Q: The target is a phosphopantetheine-binding protein from Streptomyces, possibly one domain of it, with this sequence: MTDQQSSHNADGLYGRLIRLLGRRYHLETAQLTPDATFADLGLDSLAVEELLFIMPDVFGITTDEIPERGMTLGQLADWLRERGARS
The binder is a nanobody, numbered straight along its chain, and it starts as: QVQLQESGGGLVQPGGSLRLSCAASGFTDDIRYVGWFRQAPGKEREFVAASLIARGLTNYADSVKGRFTISTDNAKNTVYLQMNSLNSGDTAVYYCAARGGGIRRLFAPSEWDYWGQGTQVTVSS

A model of the two together, with the target as the first chain:
Amino acid sequence: MTDQQSSHNADGLYGRLIRLLGRRYHLETAQLTPDATFADLGLDSLAVEELLFIMPDVFGITTDEIPERGMTLGQLADWLRERGARS
Amino acid sequence: QVQLQESGGGLVQPGGSLRLSCAASGFTDDIRYVGWFRQAPGKEREFVAASLIARGLTNYADSVKGRFTISTDNAKNTVYLQMNSLNSGDTAVYYCAARGGGIRRLFAPSEWDYWGQGTQVTVSS
């Protein structure tokens, strides 16, 4: 349990992701769980495209691939990590 | 009937600047992206820059970051590409492109639905 959370927190990537979402979309920390999808957060299609469009630059990754809209926040952090994103 | 027409290409010396324009008409409400691609002789068409129109957000190929700027003027239905610090590697035909939402591969020409005819940019010493 702690090792899984420590590995996730050691990257800091998930923390950066939920802080970005909370600030940009005025979401409360309680909503920003690893199992939440963008739909669960109430984001419309333009907000989702905006977010997915900026992620490579925000997280310093080089890719032309846009993440799938149906991902959970945990899956999105994993997607970013797999592409070289750093905390 | 979406139509895109590029202009502003020409001959320029290394280190020079050039601004390309793309006149757009017939955009439907579902058009969300505009962009620029280029194609040098004997090479595949490659991504240069894109904008998510509604937010003015931009993305650039690494080879042009810091030198090129994509922008739009909604009152004139025009997309621009400002090109500074040009070098011989920038010689190409430049194409304006557009598409709706749901793009998965921003750099892939096959993901873009509408294209202009292209404008030639030549950088020579």
């Amino acid at each position: 349990m702690t090792d899984q959370q420590s590995s996730h927190n050691a990257d800091g990537l998930y923390g950066r992701l939920i802080r970005l979402l909370g600030r940009r979309y005025h979401l409360e920390t309680a909503q920003l769980t690893p199992d939440a999808t963008f739909a669960d957060l109430g984001l419309d299609s333009l907000a989702v495209e905006e977010l997915l469009f900026i992620m490579p630059d925000v997280f310093g990754i080089t890719t032309d691939e846009i993440p799938e809209r149906g991902m959970t926040l945990g899956q999105l952090a994993d997607w970013l990590r797999e592409r070289g994103a750093r905390s | 009937q979406v139509q895109l027409q590029e202009s502003g290409g020409g001959l320029v010396q290394p280190g020079g600047s050039l601004r390309l324009s793309c006149a757009a008409s017939g955009f439907t409400d579902d058009i969300r992206y505009v962009g620029w691609f280029r194609q040098a002789p004997g090479k595949e068409r490659e991504f240069v820059a894109a904008s998510l129109i509604a937010r003015g957000l931009t993305n650039y190929a690494d080879s042009v970051k810091g030198r090129f700027t994509i922008s739009t003027d909604n009152a004139k239905n025009t997309v621009y590409l400002q090109m500074n610090s040009l070098n011989s590697g920038d010689t190409a035909v430049y194409y304006c492109a557009a598409r709706g939402g749901g793009i998965r591969r921003l750099f892939a020409p096959s993901e873009w639905d509408y294209w202009g005819q292209g404008t030639q940019v030549t950088v020579s010493s």
Structures and outcomes alike are computed, not measured: each mutant is judged by comparing interface scores from a structure prediction model. The first mutant combines G101R, I103R and R105F, all in CDR3. What do those residues touch beforehand?

A: G101 sits lightly against the target's E49 and R69, and I103 lightly against E49 and I66. R105 does more: it packs against D64 and E65 and forms salt bridges with both. The triple mutant is strongly disfavored by the calculation, and the model finds no placement it trusts, so there are no new contacts to read. A likely contributor is R105F, since phenylalanine has no charge to pair with two acids.

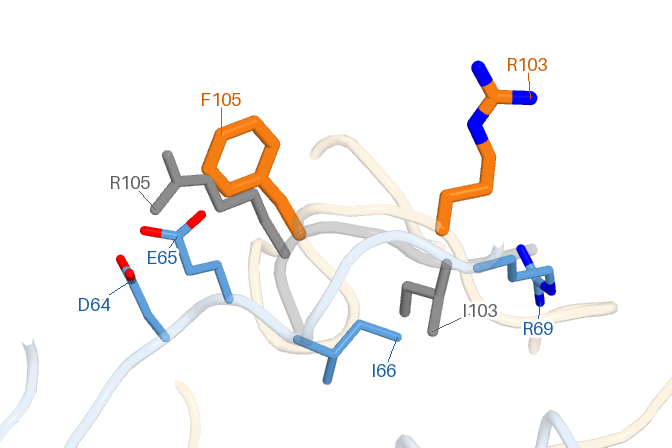
R105F and I103R in close-up, old side chains gray and new ones orange, with the target's D64, E65, I66 and R69 in blue. Each close-up shows one of several predicted models, with close polar atoms joined by dashes; the description keeps to bonds found in a majority of the models.

Q: Then the starting nanobody is still the working design. Next come L52F in CDR2, with I103D and F107Y in CDR3. What is at stake?

A: L52 packs against E49, E50 and F53 of the target. I103 has only its light contacts, while F107 packs on D64 and hydrogen-bonds to it through its own backbone. This mutant too is strongly disfavored, again without a dependable pose. I103D may be part of the problem, because it brings a negative charge close to the target's E49. Nothing separates its effect from those of the other two mutations.

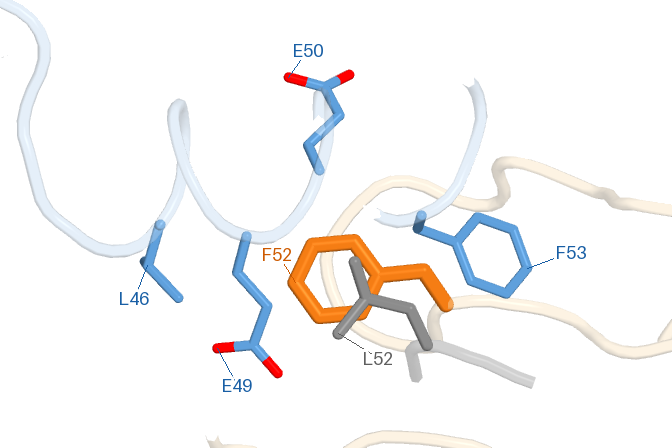
L52F in close-up, with the target's L46, E49, E50 and F53.

Q: The working design is unchanged, then. Now three CDR3 mutations: I103P, R104G and F107H. R104 is an arginine near several acids, so what does it do there?

A: Less than its charge suggests. Its one listed contact is a backbone-to-backbone hydrogen bond with the target's I66. I103 and F107 are as described before. This mutant is plainly favored by the calculation, and it becomes the working design. P103 now packs on E68, G104 keeps the backbone bond to I66, and H107 keeps both the packing and the backbone bond at D64. L52 loses its packing on F53, and L57 loses its packing on I54. So the contact changes are mixed and don't really explain the gain, which belongs to the three mutations together.

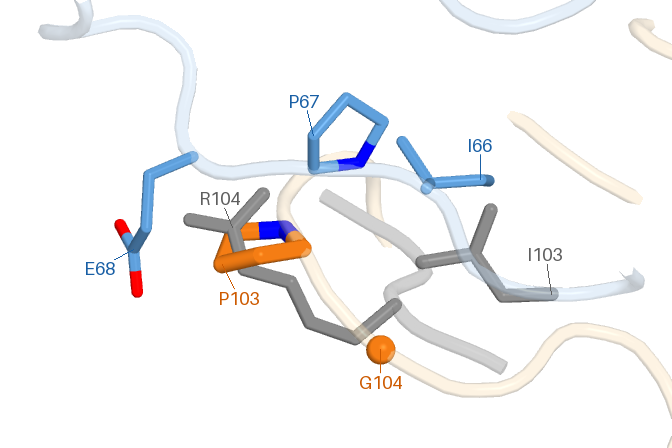
R104G and I103P in close-up, with the target's I66, P67 and E68.

Q: So P103, G104 and H107 are carried forward. The next mutant puts two starting residues back, with G104R and H107F, and adds D29S in CDR1. Does D29 touch the target?

A: Not steadily, and neither does S29. The combination is strongly disfavored, although this time the model does show contacts. R104 keeps the backbone bond to I66 and gains a salt bridge with E68. F107 still packs on D64 but loses its backbone hydrogen bond there. Elsewhere, L52 no longer packs on E49, P103 no longer packs on E68, and L106 no longer packs on D64. The new salt bridge apparently doesn't make up for these scattered losses.

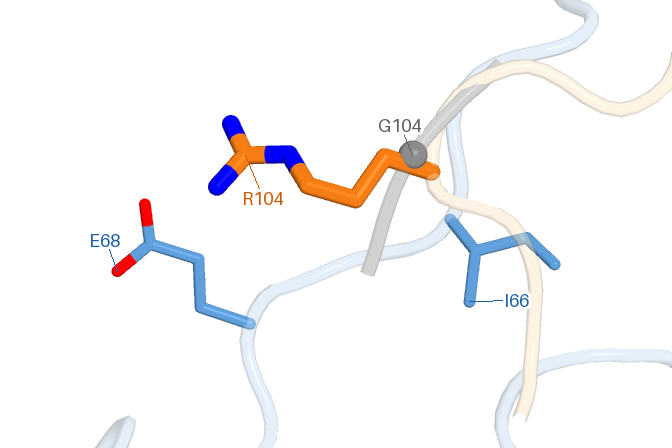
G104R in close-up, with the target's I66 and E68.

Q: The working design stays put. What about L52D in CDR2 together with G101F and L106N in CDR3?

A: In the working design L52 packs on E49 and E50. L106 packs on F53 and D64 and shares a backbone-to-backbone hydrogen bond with D64, while G101 only grazes E49 and R69. The mutant is strongly disfavored, and its pose is too uncertain to interpret. L52D is an unpromising swap on charge alone, as it sets an acid against two glutamates.

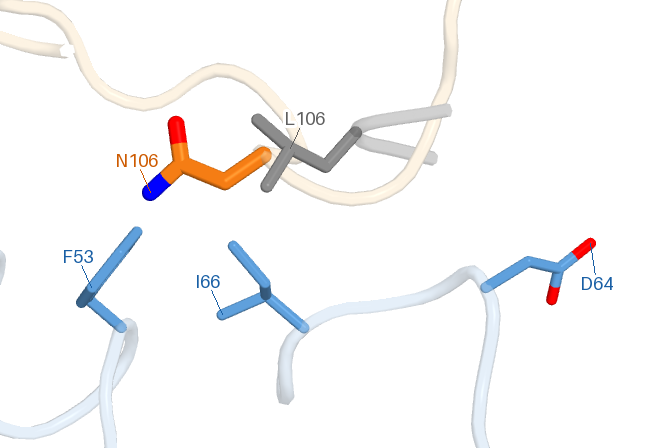
L106N in close-up, with the target's F53, D64 and I66.

Q: Now R32V and Y33R in CDR1, plus R55D in CDR2. What are these three doing in the working design?

A: R32 hydrogen-bonds to S45 and packs on L46. Y33 hydrogen-bonds to E49 and packs on E49, F53 and I66. R55 packs on L46 and E50 and forms a salt bridge with E50. Changing all three is strongly disfavored, with no reliable pose. R55D probably hurts, since it turns an attraction to E50 into a repulsion, but the mutant can't apportion the blame.

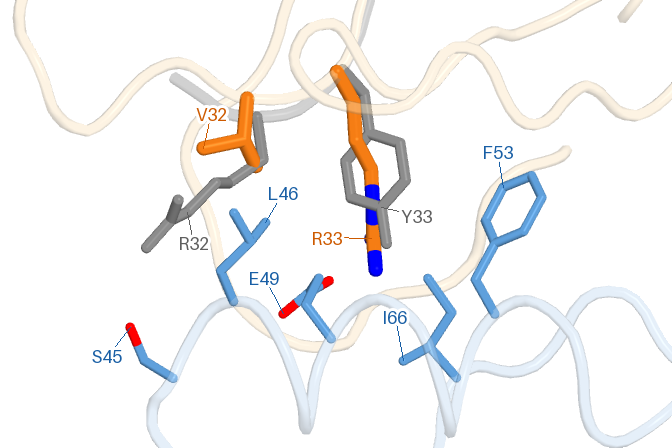
Y33R and R32V, laid onto the earlier design's pose, with the target's S45, L46, E49, F53 and I66.

Q: The next mutant has L57S and T58R in CDR2 and P103R in CDR3. Could extra arginines help against such an acidic surface?

A: That is a fair guess. Beforehand, L57 packs on E50 and F53, T58 makes slight contact with F53, and P103 packs on E68. The calculation strongly disfavors the mutant, and the binder's position is left unresolved. One plausible cost is L57S, which places a polar side chain beside the greasy ring of F53. Whether either arginine does harm by itself is unknown.

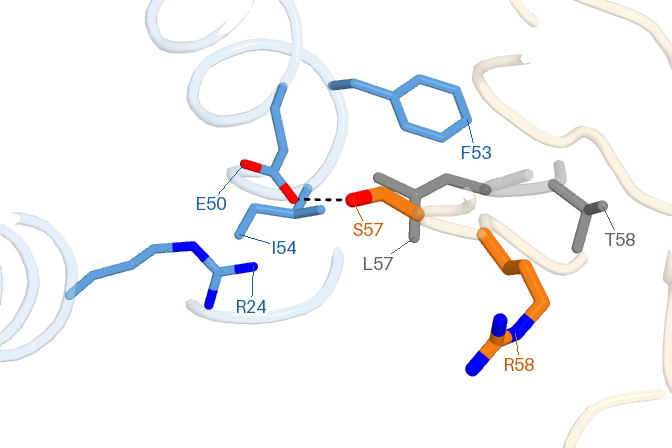
L57S and T58R in close-up, with the target's R24, E50, F53 and I54.

Q: And N59R in CDR2 with P103D and G104D in CDR3?

A: N59 packs on F53, P103 packs on E68, and G104 holds the backbone bond to I66. This mutant is strongly disfavored as well, and no trustworthy pose emerges. Like charges offer a simple explanation: P103D would bring an acid up to E68, and G104D adds a second one next door.

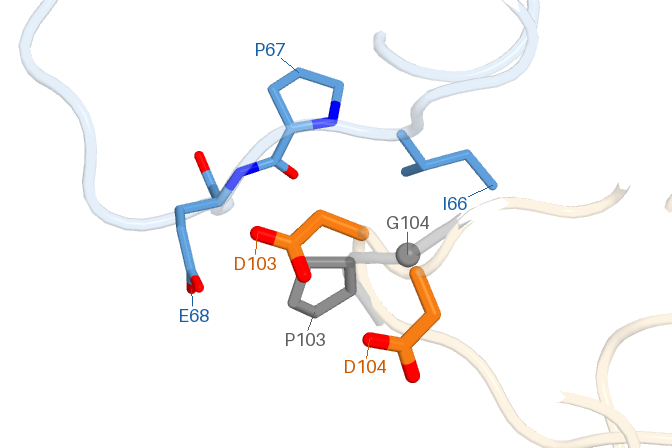
P103D and G104D, laid onto the earlier design's pose, with the target's I66, P67 and E68.

Q: H107F comes up again next, this time with A54R in CDR2 and A108P in CDR3. What do A54 and A108 contribute?

A: A54 packs on the target's L46, and A108 lies lightly against D64. The mutant is disfavored, plainly but less severely than the ones before it. The predicted pose holds: F107 keeps both its packing and its backbone bond at D64, P108 touches D64 as lightly as the alanine did, L57 regains packing on I54, and L106 gains a further backbone hydrogen bond to D64. R54, however, has no steady contact. Losing the small nonpolar fit against L46 is the clearest deficit, so A54R is the likeliest culprit.

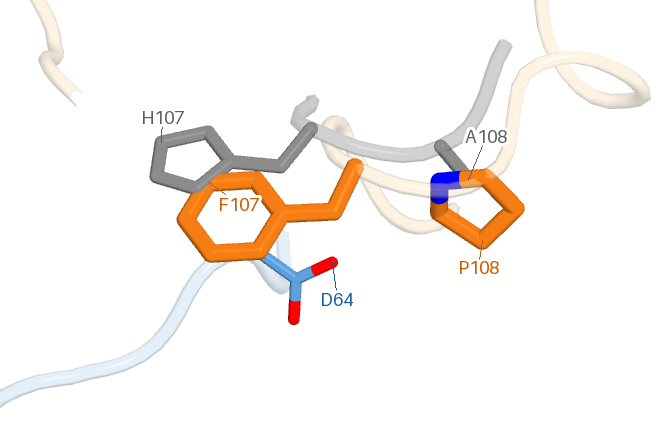
H107F and A108P in close-up, with the target's D64.

Q: The working design still has A54, H107 and A108. What happens with Y33W in CDR1, L57V in CDR2 and P103L in CDR3? All three seem conservative.

A: They do keep aromatic or nonpolar character. Y33 has its hydrogen bond to E49 and its packing on E49, F53 and I66, L57 packs on E50 and F53, and P103 packs on E68. Even so, the mutant is strongly disfavored, and the model can't place it with confidence. Tryptophan is larger than tyrosine and may not fit the same space, but that is only a guess, as no contacts are available to test it.

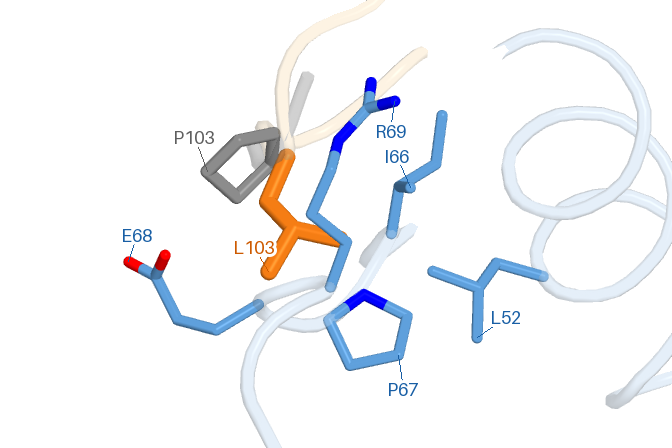
P103L, laid onto the earlier design's pose, with the binder's L52 or its surroundings near the target's I66, P67, E68 and R69.

Q: Next, R55A in CDR2 with R105F and L106D in CDR3. Doesn't that remove two arginines at once?

A: Yes, and both are paired with acids: R55 with E50, and R105 with D64 and E65. L106 packs on F53 and D64 and has its backbone bond to D64. The result is strongly disfavored, with no usable pose. The charge balance gives a reasonable account, because two positive partners disappear while L106D adds a negative charge facing D64.

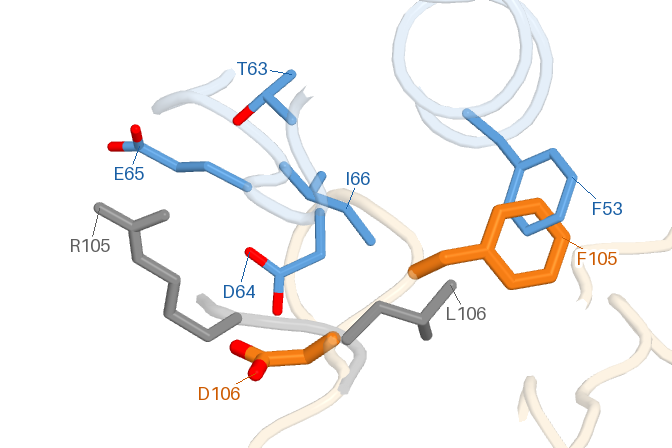
R105F and L106D, laid onto the earlier design's pose, with the target's F53, T63, D64, E65 and I66.

Q: What about G101K, G104W and L106M, all in CDR3?

A: G101 makes only slight contact with E49 and R69, G104 bonds to I66 through its backbone, and L106 has the F53 and D64 contacts already described. The mutant is strongly disfavored, and its pose can't be relied on. Methionine is nonpolar like leucine, so lost greasiness at 106 is a poor explanation. The cause stays open.

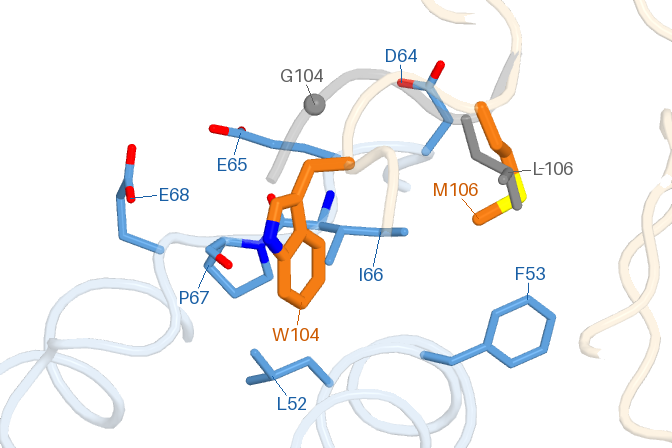
G104W and L106M, laid onto the earlier design's pose, with nearby target residues including F53, D64, I66 and E68.

Q: Now G102H, P103R and L106Y, again in CDR3. What does G102 do without a side chain?

A: Its backbone hydrogen-bonds to the target's E49. P103 packs on E68, and L106 is as before. This mutant is strongly disfavored and yields no pose worth reading. G102H may crowd a spot where only backbone meets the target, though the result doesn't single out any of the three.

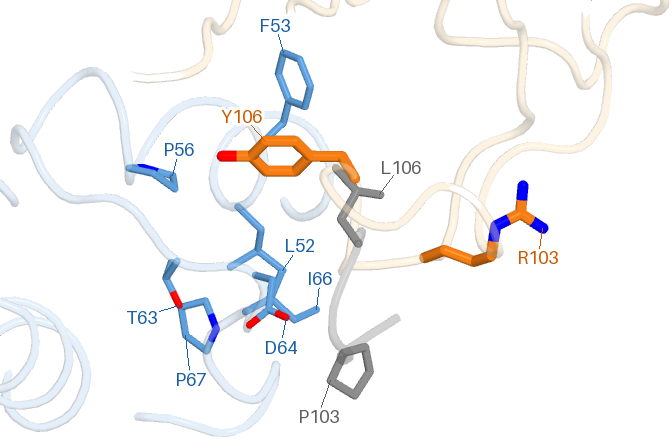
L106Y and P103R in close-up, with nearby target residues including F53, T63, D64 and I66.

Q: Then R32H in CDR1, L52T in CDR2 and G102D in CDR3?

A: The old residues are R32, bonded to S45 and packed on L46; L52, packed on E49 and E50; and G102, with its backbone bond to E49. Replacing them is strongly disfavored, and the complex has no settled arrangement. G102D looks unfavorable on charge, since it puts an acid next to E49.

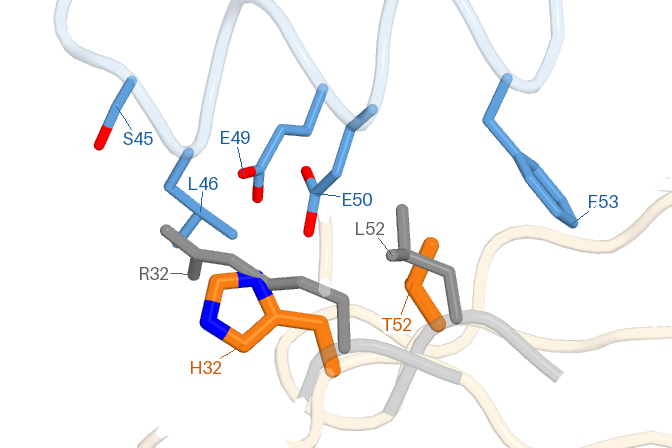
L52T and R32H in close-up, with the target's S45, L46, E49, E50 and F53.

Q: And Y33L in CDR1 with G101T and L106R in CDR3?

A: Here Y33 stands to lose its bond to E49 and its aromatic packing, L106 its packing on F53 and D64, and G101 very little. The calculation strongly disfavors the mutant, once more without a firm pose. Y33L is a probable factor, because leucine's side chain can't hydrogen-bond to E49.

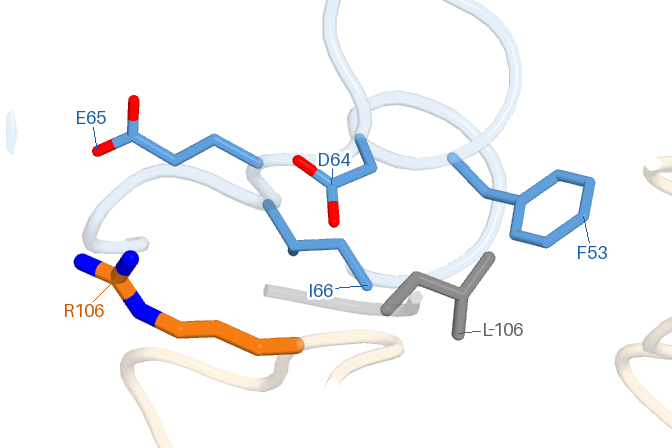
L106R, laid onto the earlier design's pose, with the target's F53, D64, E65 and I66.

Q: R32V and T58R both return in the next mutant, now with G104S. Do the new partners change the picture?

A: R32 still offers its bond to S45 and packing on L46, T58 its slight contact with F53, and G104 its backbone bond to I66. The mutant is strongly disfavored, and the pose remains unresolved. Valine's side chain can't hydrogen-bond to S45, which may explain part of it.

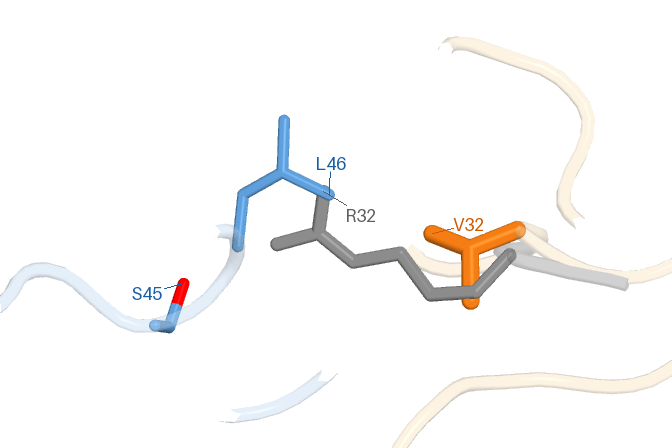
R32V, laid onto the earlier design's pose, with the target's S45 and L46.

Q: The working design still carries P103, G104 and H107. What about L57A in CDR2 with G104F and L106Y in CDR3?

A: L57 packs on E50 and F53, G104 has only its backbone bond to I66, and L106 packs on F53 and D64 besides its backbone bond to D64. This mutant is plainly favored by the calculation and becomes the working design. A57 keeps F53 but gives up E50. F104 keeps the backbone bond and adds packing on I66. Y106 keeps all of L106's contacts, also packs on I66, and hydrogen-bonds through its side chain to the backbone of T63. Elsewhere, R32 gains a salt bridge with E49, and L52 packs on L46 and F53. The added aromatic surface against I66 probably helps, but the gain belongs to the trio.

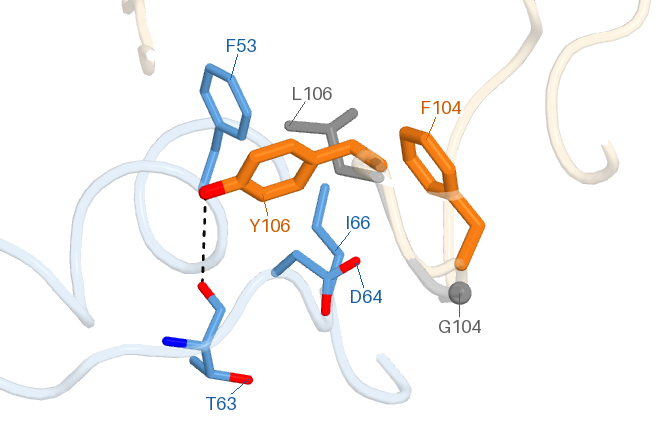
L106Y and G104F in close-up, with the target's F53, T63, D64 and I66.

Q: Which design is the overall best, and how does it compare with the start?

A: This last one. It is strongly favored over the starting nanobody, with a predicted interface of moderate confidence. It differs by L57A, I103P, R104F, L106Y and F107H.
Final nanobody: QVQLQESGGGLVQPGGSLRLSCAASGFTDDIRYVGWFRQAPGKEREFVAASLIARGATNYADSVKGRFTISTDNAKNTVYLQMNSLNSGDTAVYYCAARGGGPFRYHAPSEWDYWGQGTQVTVSS

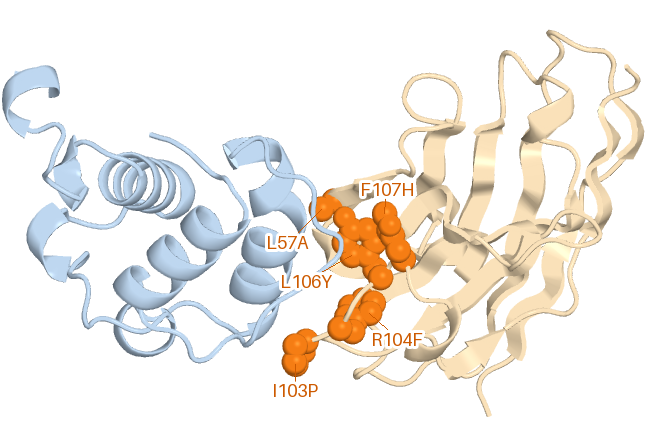
The whole final complex, target pale blue and nanobody pale orange, with the side chains that differ from the start as orange spheres.

Q: What does this target want from a binder, then?

A: The predictions favor a binder that matches a greasy patch ringed by acids. The target's L46, F53 and I66 call for nonpolar or aromatic partners, while E49, E50, D64 and E65 reward well-placed positive charge or hydrogen bonds.

In CDR1, keep R32 and Y33: every replacement tried at either sits in a strongly disfavored mutant. In CDR2, R55 pairs with E50, and neither alanine nor aspartate does well there. L52 suits its nonpolar spot, and the phenylalanine, aspartate and threonine mutants all fare badly. Position 54 seems to want something small. At 57, alanine appears in a favored trio, while serine and valine appear only in disfavored ones.

In CDR3, R105 answers D64 and E65, and both mutants that replace it with phenylalanine lose heavily. G101 and G102 are best left as glycines. P103 is the favored choice at its position, with arginine, aspartate and leucine all in losing company. An aromatic residue works at 104 as phenylalanine, but the tryptophan mutant fails. Y106 fails in one combination and succeeds in another, so its value depends on its neighbors. H107 arrives in a favored trio, and both mutants that restore phenylalanine are disfavored.

Avoid acids facing this acidic rim, and don't assume any extra arginine will help: those added at 54, 58, 59 and 103 all appear in disfavored mutants. Because mutations came in threes, most of these lessons are strong hints, not isolated effects, and whether the final nanobody really binds is unknown.